Mutating a minibinder against bacterial L-rhamnose mutarotase

Target, L-rhamnose mutarotase: MLRKAFVMSVFPDSHDEYQRRHNPIWPELAEVLKNHGAHHYSIFLDKQRNLLFGYVEVESEARWEAIAQTDVCQRWWKHMGDVMPSNPDNSPISDALDPVFYLD

Starting binder and first template: ARYEFDLSTPEKREAADRYQLALRRAAREAGREADDGYDPDLEEAIFSAKMQAFKDEAEARGENFFRERQ

This is the structural model for those sequences.
């Protein structure tokens, strides 16, 4: 599996709401993630810096990228727009992180 | 996406801020207006309508927000 890490932001007044919406995420969104080969998906919050650090293991880059084209993912992105900064296509503003160490 | 916010001047950065504020407002209002009788299709429809109205008004005054991604 491929390991992916990324960083996003959350608005300073929206930490608790961001967490509430992910516990749990929509059942349909969880199903889409699983059906596209996403595993061990974790998001960590740095409260002082308003940063979200995501980690996920994926079976395929192409299937991971295909999630963005699903109706459920696009609805989720629009739904999340009041708690986090978004790109013009409604996706979260996000930066990929480079791997620098791995220990099995 | 092929387009990103144009941040090349102070005026364009202010326009990007207005667009981002419109996104946040549309999402908040859509969530409130759809929660009264839970309907995810309605939430998305309200969001899209509010963003289209914002874009139409911006176009009418000649405001542009994006540039082609390199």
């Amino acid at each position: 599996m491929l390991r992916k890490a990324f960083v996003m932001s959350v608005f300073p007044d929206s930490h608790d709401e961001y967490q509430r919406r992910h516990n749990p995420i929509w059942p349909e969104l969880a199903e889409v993630l699983k059906n596209h080969g996403a595993h061990h998906y974790s998001i960590f919050l740095d409260k002082q810096r308003n940063l979200l650090f995501g980690y996920v293991e994926v079976e395929s880059e192409a299937r991971w990228e295909a999630i963005a084209q699903t109706d459920v993912c696009q609805r989720w992105w629009k739904h999340m727009g009041d708690v986090m900064p978004s790109n013009p296509d409604n996706s979260p503003i996000s930066d990929a992180l480079d791997p620098v160490f791995y220990l099995d | 996406a092929r387009y990103e916010f144009d941040l090349s001047t102070p005026e364009k950065r202010e326009a990007a801020d207005r667009y981002q504020l419109a996104l946040r407002r549309a999402a908040r209002e859509a969530g409130r207006e759809a929660d009264d009788g839970y309907d995810p299709d309605l939430e998305e429809a309200i969001f899209s309508a509010k963003m289209q109205a914002f874009k139409d008004e911006a176009e009418a005054r000649g405001e542009n927000f994006f540039r082609e991604r390199q």

Every structure and binding outcome here is a computed prediction, not a measurement.

What does Arg24Trp do to the interaction with the target?

Result: It is predicted to loosen the interaction greatly. Arg24, in the binder's first helix, forms a salt bridge with target Asp13, hydrogen-bonds to the backbone of Asp82 and rests against Phe11 and Asp82. With tryptophan the binder cannot be placed reliably, probably because a bulky neutral ring suits this acidic patch poorly.

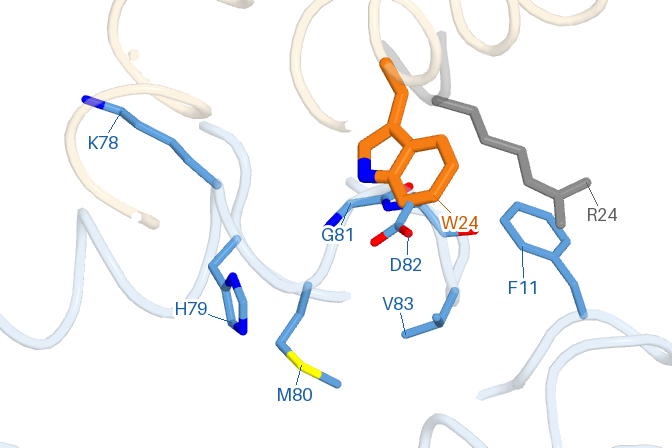
Arg24Trp overlaid on the template's pose near target Phe11 and Asp82, with the old side chain gray, the new one orange and target residues blue. Here and below, any dashes link polar atoms that lie close in one sampled model; the discussion ignores those that don't recur across predictions.

Is binding lost with Gln20Phe+Ala27Ser?

Result: Yes, predicted binding declines sharply. In the template's first helix, Gln20 only grazes target Pro85, Ser86 and Ile93, while Ala27 sits against Gly81 and Asp82. The variant has no dependable bound structure, and the effects of its two mutations cannot be separated here.

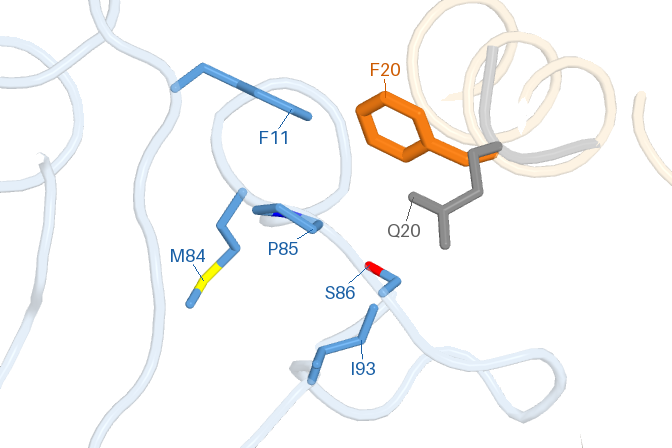
Gln20Phe overlaid on the template's pose near target Pro85, Ser86 and Ile93.

Would Glu44Gln strengthen the binder's grip?

Result: No, the modelled grip is much weaker. Glu44, in the binder's second helix, lies against target Arg75 and Lys78 and forms a salt bridge with the lysine. Glutamine is similar in size but neutral, and the binding position becomes uncertain, suggesting that this template relies on the negative charge.

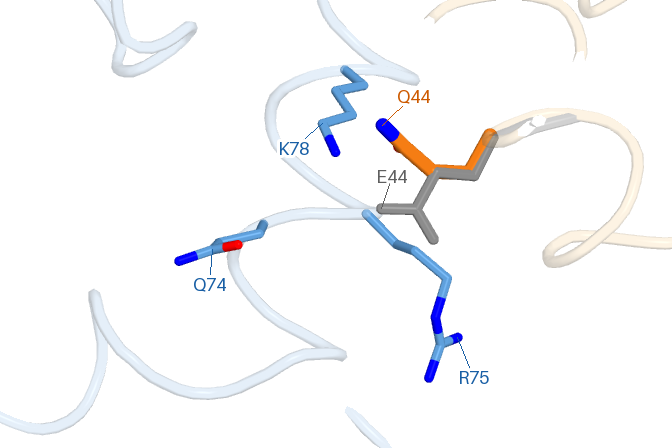
Glu44Gln overlaid on the template's pose beside target Arg75 and Lys78.

What is the binding consequence of Tyr3Leu+Arg24His?

Result: A steep predicted decline. Tyr3, on the binder's first strand, makes only marginal contact with target Pro88, whereas Arg24 engages Asp13 and Asp82. No convincing complex emerges. The shorter, mostly neutral histidine is a plausible cause, although neither mutation is tested alone.

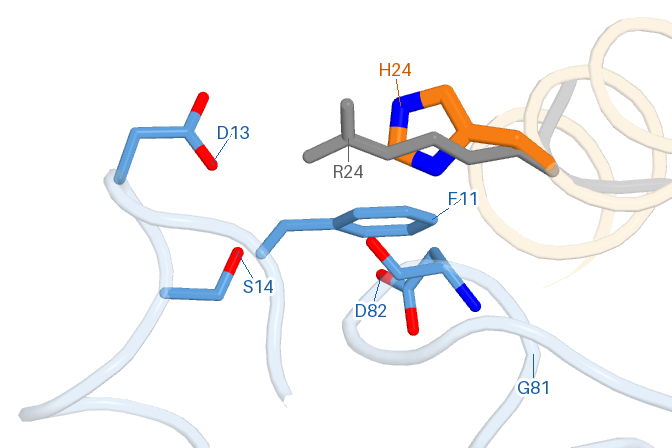
Arg24His with target Phe11, Asp13 and Asp82.

What happens to binding with Arg24Gln+Glu44Asp?

Result: It is expected to get far weaker. Glutamine removes the charge that pairs with target Asp13, while aspartate keeps the charge facing Lys78 but shortens its reach. Either change, or both, could explain why the binder finds no settled position.

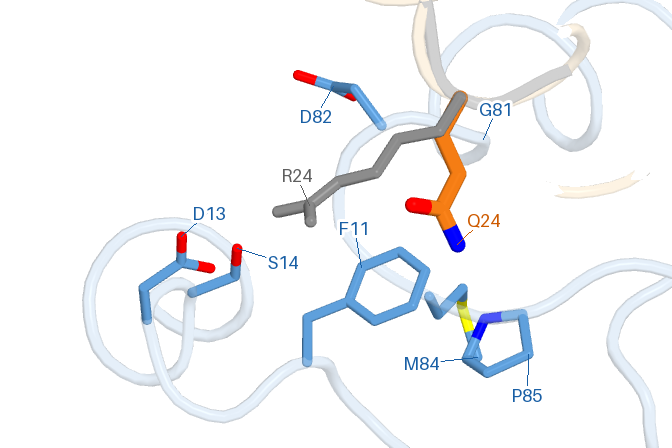
Arg24Gln overlaid on the template's pose near target Phe11, Asp13 and Asp82.

How does Ala27Ser+Gly31Tyr bind compared with the template?

Result: It is predicted to bind more tightly, and becomes the template. Binder Ser27 keeps alanine's fit against target Gly81 and Asp82 and adds hydrogen bonds to the backbone of Lys78, Gly81 and Asp82. One turn along the helix, Gly31 has no lasting contact, but Tyr31 hydrogen-bonds to target Arg20 and leans on Arg21 and His79. A small hydroxyl seems to suit the close approach and a long aromatic side chain the wider gap, though the gain belongs to the pair.

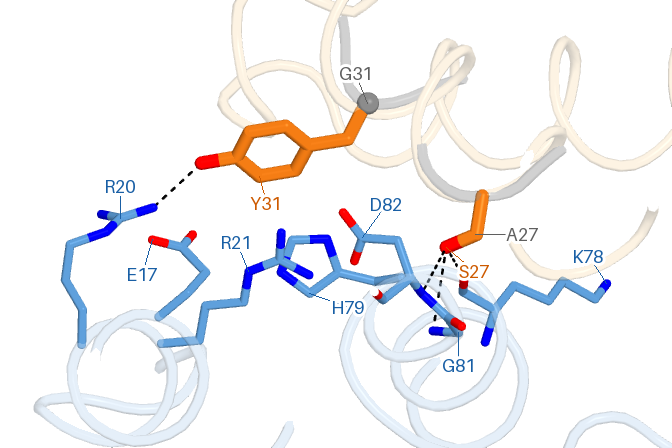
Ala27Ser+Gly31Tyr with target Arg20, Arg21, Lys78, His79, Gly81 and Asp82.

What does Tyr31Asp do to the interaction?

Result: It loosens the modelled interaction. The tyrosine's contacts with target Arg20, Arg21 and His79 disappear, and the aspartate sits near target Asp82, where like charges probably repel. A new contact between binder Gln20 and target Pro85 does not make up the difference.

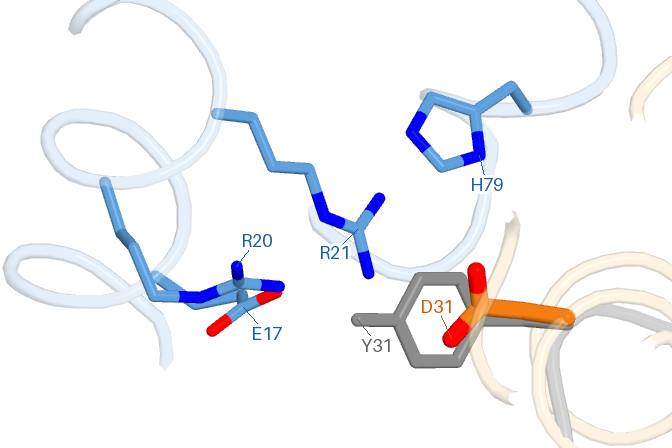
Tyr31Asp with target Glu17, Arg20, Arg21 and His79.

Does Arg24Lys cost any binding?

Result: Yes, predicted binding declines. Lysine still lies against target Phe11 and Asp82, but loses the salt bridge to Asp13 and the hydrogen bonds to Ser14 and the Asp82 backbone. Positive charge alone appears insufficient, perhaps because arginine's longer, branched end can reach several partners at once.

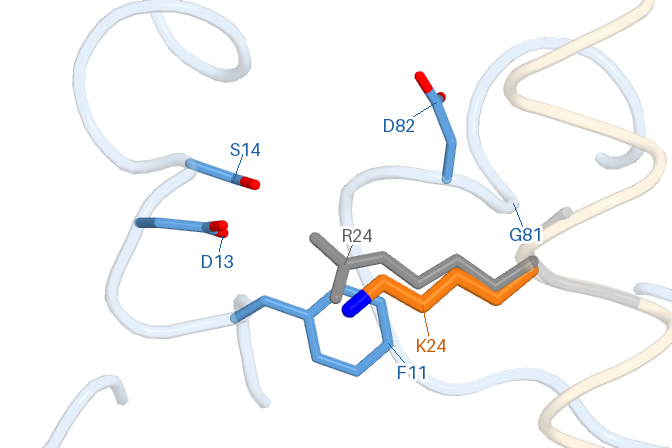
Arg24Lys with target Phe11, Asp13, Ser14 and Asp82.

Would Phe47Asp give a stronger grip on the target?

Result: No, the computed grip weakens severely. Phe47, in the binder's second helix, presses against target Lys78 and Asn90. Aspartate leaves the binder without a reliable placement despite the nearby positive charge, which suggests that the ring's broad nonpolar surface is what counts here.

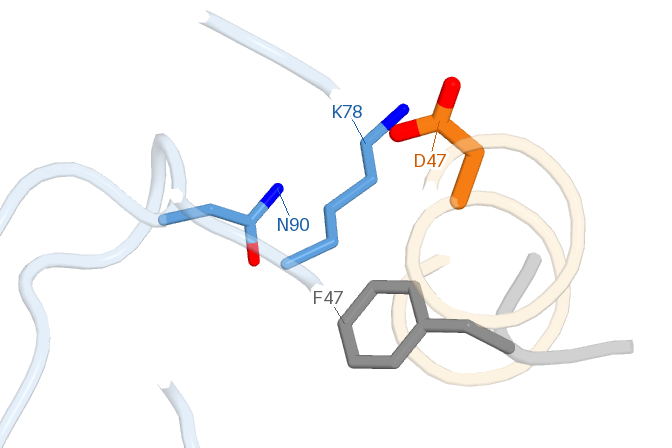
Phe47Asp overlaid on the template's pose beside target Lys78 and Asn90.

Put briefly, what does Glu43Val mean for binding?

Result: A large predicted decline. Glu43, also in the binder's second helix, touches target His79 and hydrogen-bonds to it. Valine's short, nonpolar side chain cannot make that bond, which may be why no trustworthy complex appears.

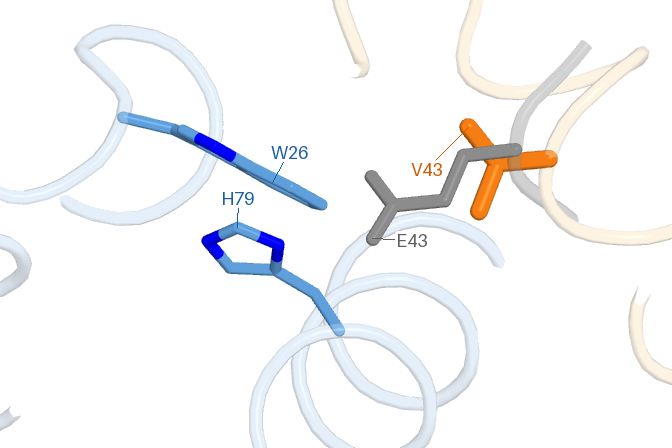
Glu43Val with target Trp26 and His79.

What happens to binding if we go with Phe5Trp+Pro40Trp?

Result: Modelled binding gets weaker. On the binder's first strand, Trp5 keeps phenylalanine's contacts with target Asn87 and Pro88 and adds a hydrogen bond to the Ser86 backbone. In its second helix, Trp40 keeps proline's contact with target Trp26 and also reaches Glu28. These contacts do not explain the loss, and neither mutation can be singled out.

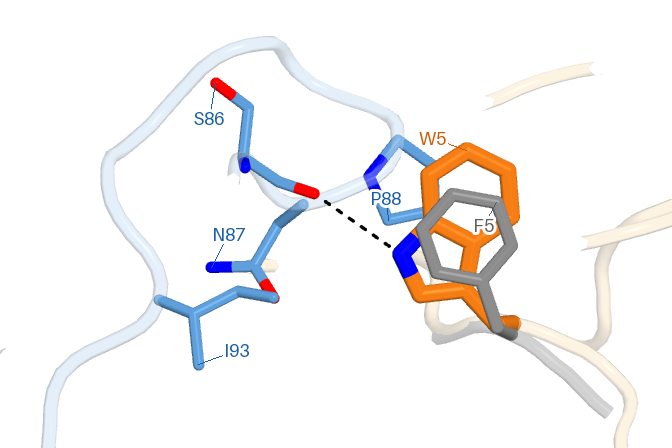
Phe5Trp with target Ser86, Asn87 and Pro88.

How does the Ser48Asp variant compare with the template?

Result: It is expected to bind more tightly, and is carried forward. Ser48, in the binder's second helix, scarcely reaches target Lys78, whereas aspartate forms a salt bridge with it. The lysine now pairs with both Glu44 and Asp48 of the binder, and the added attraction probably accounts for the gain.

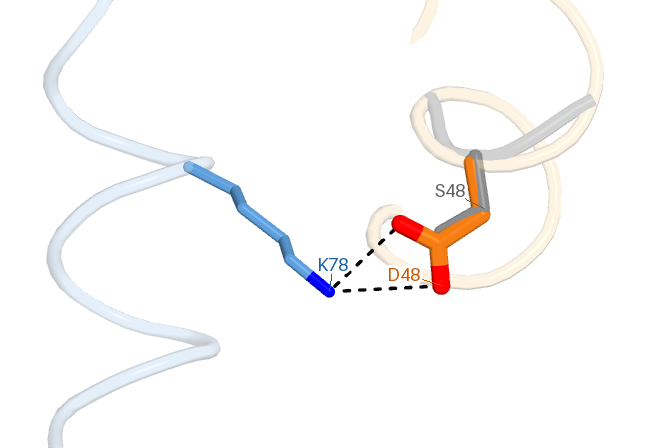
Ser48Asp with target Lys78.

What effect does Ser27Lys have on the interaction?

Result: It loosens the predicted interaction drastically. In this template, binder Ser27 nestles against target Gly81 and Asp82 and hydrogen-bonds to the backbone of both, and to that of Lys78 and His79. Lysine is probably too long for this space, and the bound arrangement becomes uncertain.

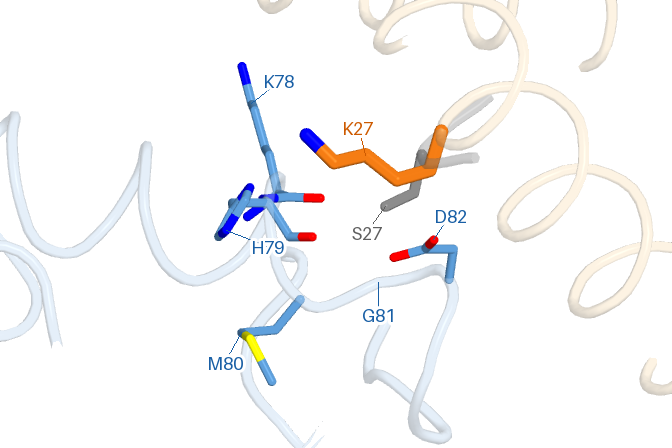
Ser27Lys with target Lys78, His79, Gly81 and Asp82.

Is binding lost with Glu43Ala?

Result: Yes, computed binding falls a long way. Glutamate's hydrogen bond and packing with target His79 vanish, and alanine makes no consistent contact in their place. Since alanine suits helices well, the missing interaction is a likelier cause than a disturbed helix, and it would also account for the valine result.

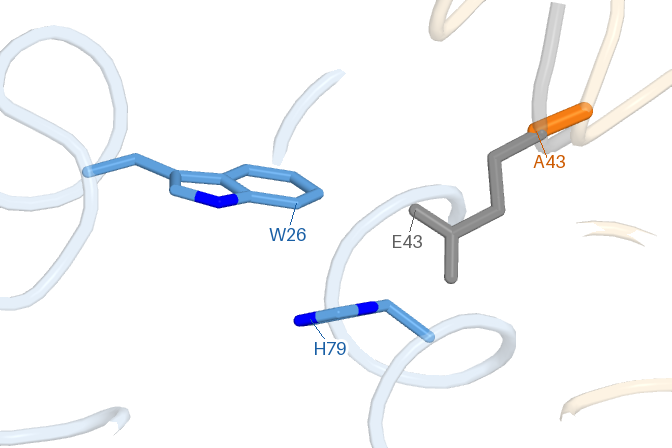
Glu43Ala with target Trp26 and His79.

Would Glu44Trp strengthen the binder's hold?

Result: No, the predicted hold is far weaker. Tryptophan cannot replace the salt bridge to target Lys78, and its bulk may fit badly where glutamate lies along Arg75 and Lys78. The variant cannot be positioned on the target with any certainty.

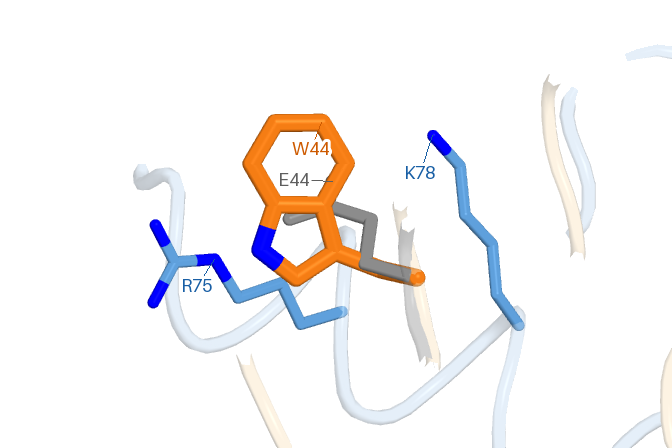
Glu44Trp with target Arg75 and Lys78.

What is the predicted binding consequence of Phe5Tyr?

Result: Improvement. The variant becomes the template. Binder Tyr5 preserves the ring's contacts with target Asn87 and Pro88 and adds a hydrogen bond to the Ser86 backbone, the likely source of the gain. Tryptophan makes such a bond too, so its larger ring or the accompanying Pro40Trp may have outweighed the benefit in that variant.

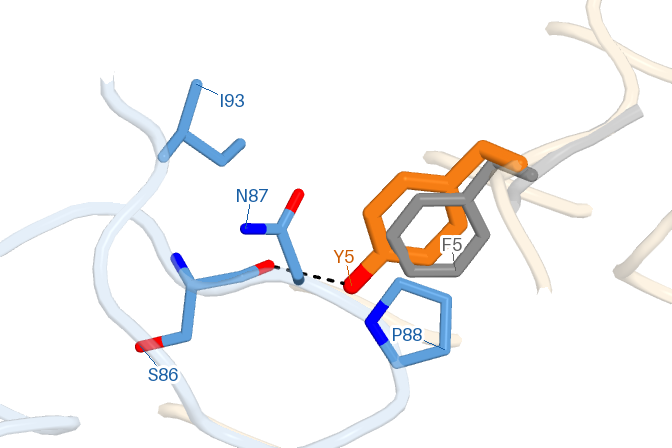
Phe5Tyr with target Ser86, Asn87 and Pro88.

What becomes of binding with Tyr5Phe+Glu44Gln?

Result: It is predicted to weaken. Binder Phe5 still meets target Asn87 and Pro88 but gives up the bond to Ser86, and binder Leu23 also loses contact with that serine. Gln44 stays against target Arg75 and Lys78, with a hydrogen bond replacing the salt bridge. Both mutations may contribute. The complex remains defined, unlike with Glu44Gln in the starting binder, possibly because Asp48 and the other added contacts now support it.

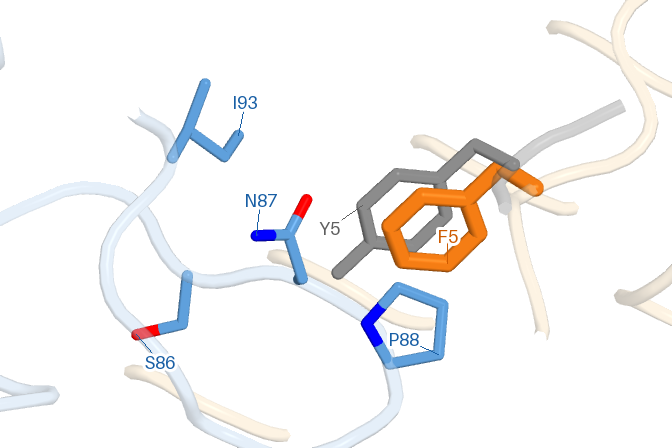
Tyr5Phe with target Ser86, Asn87 and Pro88.

The best design carries Phe5Tyr+Ala27Ser+Gly31Tyr+Ser48Asp. It is predicted to bind far better than the starting binder, and its interface is modelled with confidence.

Final sequence: ARYEYDLSTPEKREAADRYQLALRRASREAYREADDGYDPDLEEAIFDAKMQAFKDEAEARGENFFRERQ

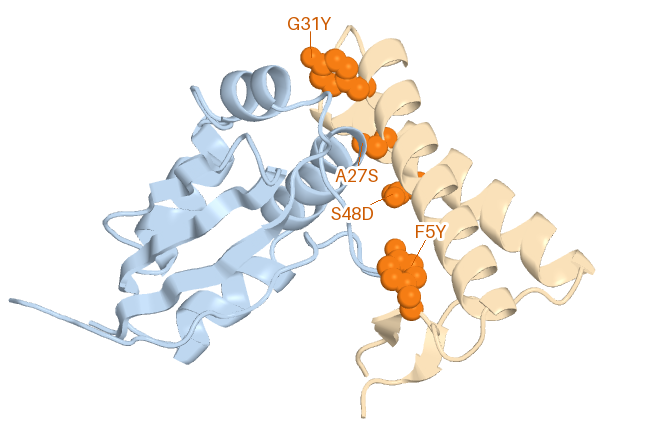
The whole final complex, with the target pale blue, the binder pale orange and the side chains that differ from the start as orange spheres.

Along the binder's first helix, the predictions favor arginine at 24, facing target Phe11, Asp13 and Asp82, with binder Arg28 also pairing with Asp82. They favor a small residue at 27, where serine bonds to the target backbone, together with tyrosine at 31, which reaches target Glu17, Arg20, Arg21 and His79. On the first strand, tyrosine at 5 offers both a ring for target Asn87 and Pro88 and a hydrogen bond to Ser86.

Along the second helix, they favor glutamate at 43 for target His79, and glutamate at 44, phenylalanine at 47 and aspartate at 48 around target Lys78. They argue against replacing binder Arg24, even with lysine, putting a long side chain at 27, removing the acids at 43 or 44, or trading the rings at 31 and 47 for aspartate.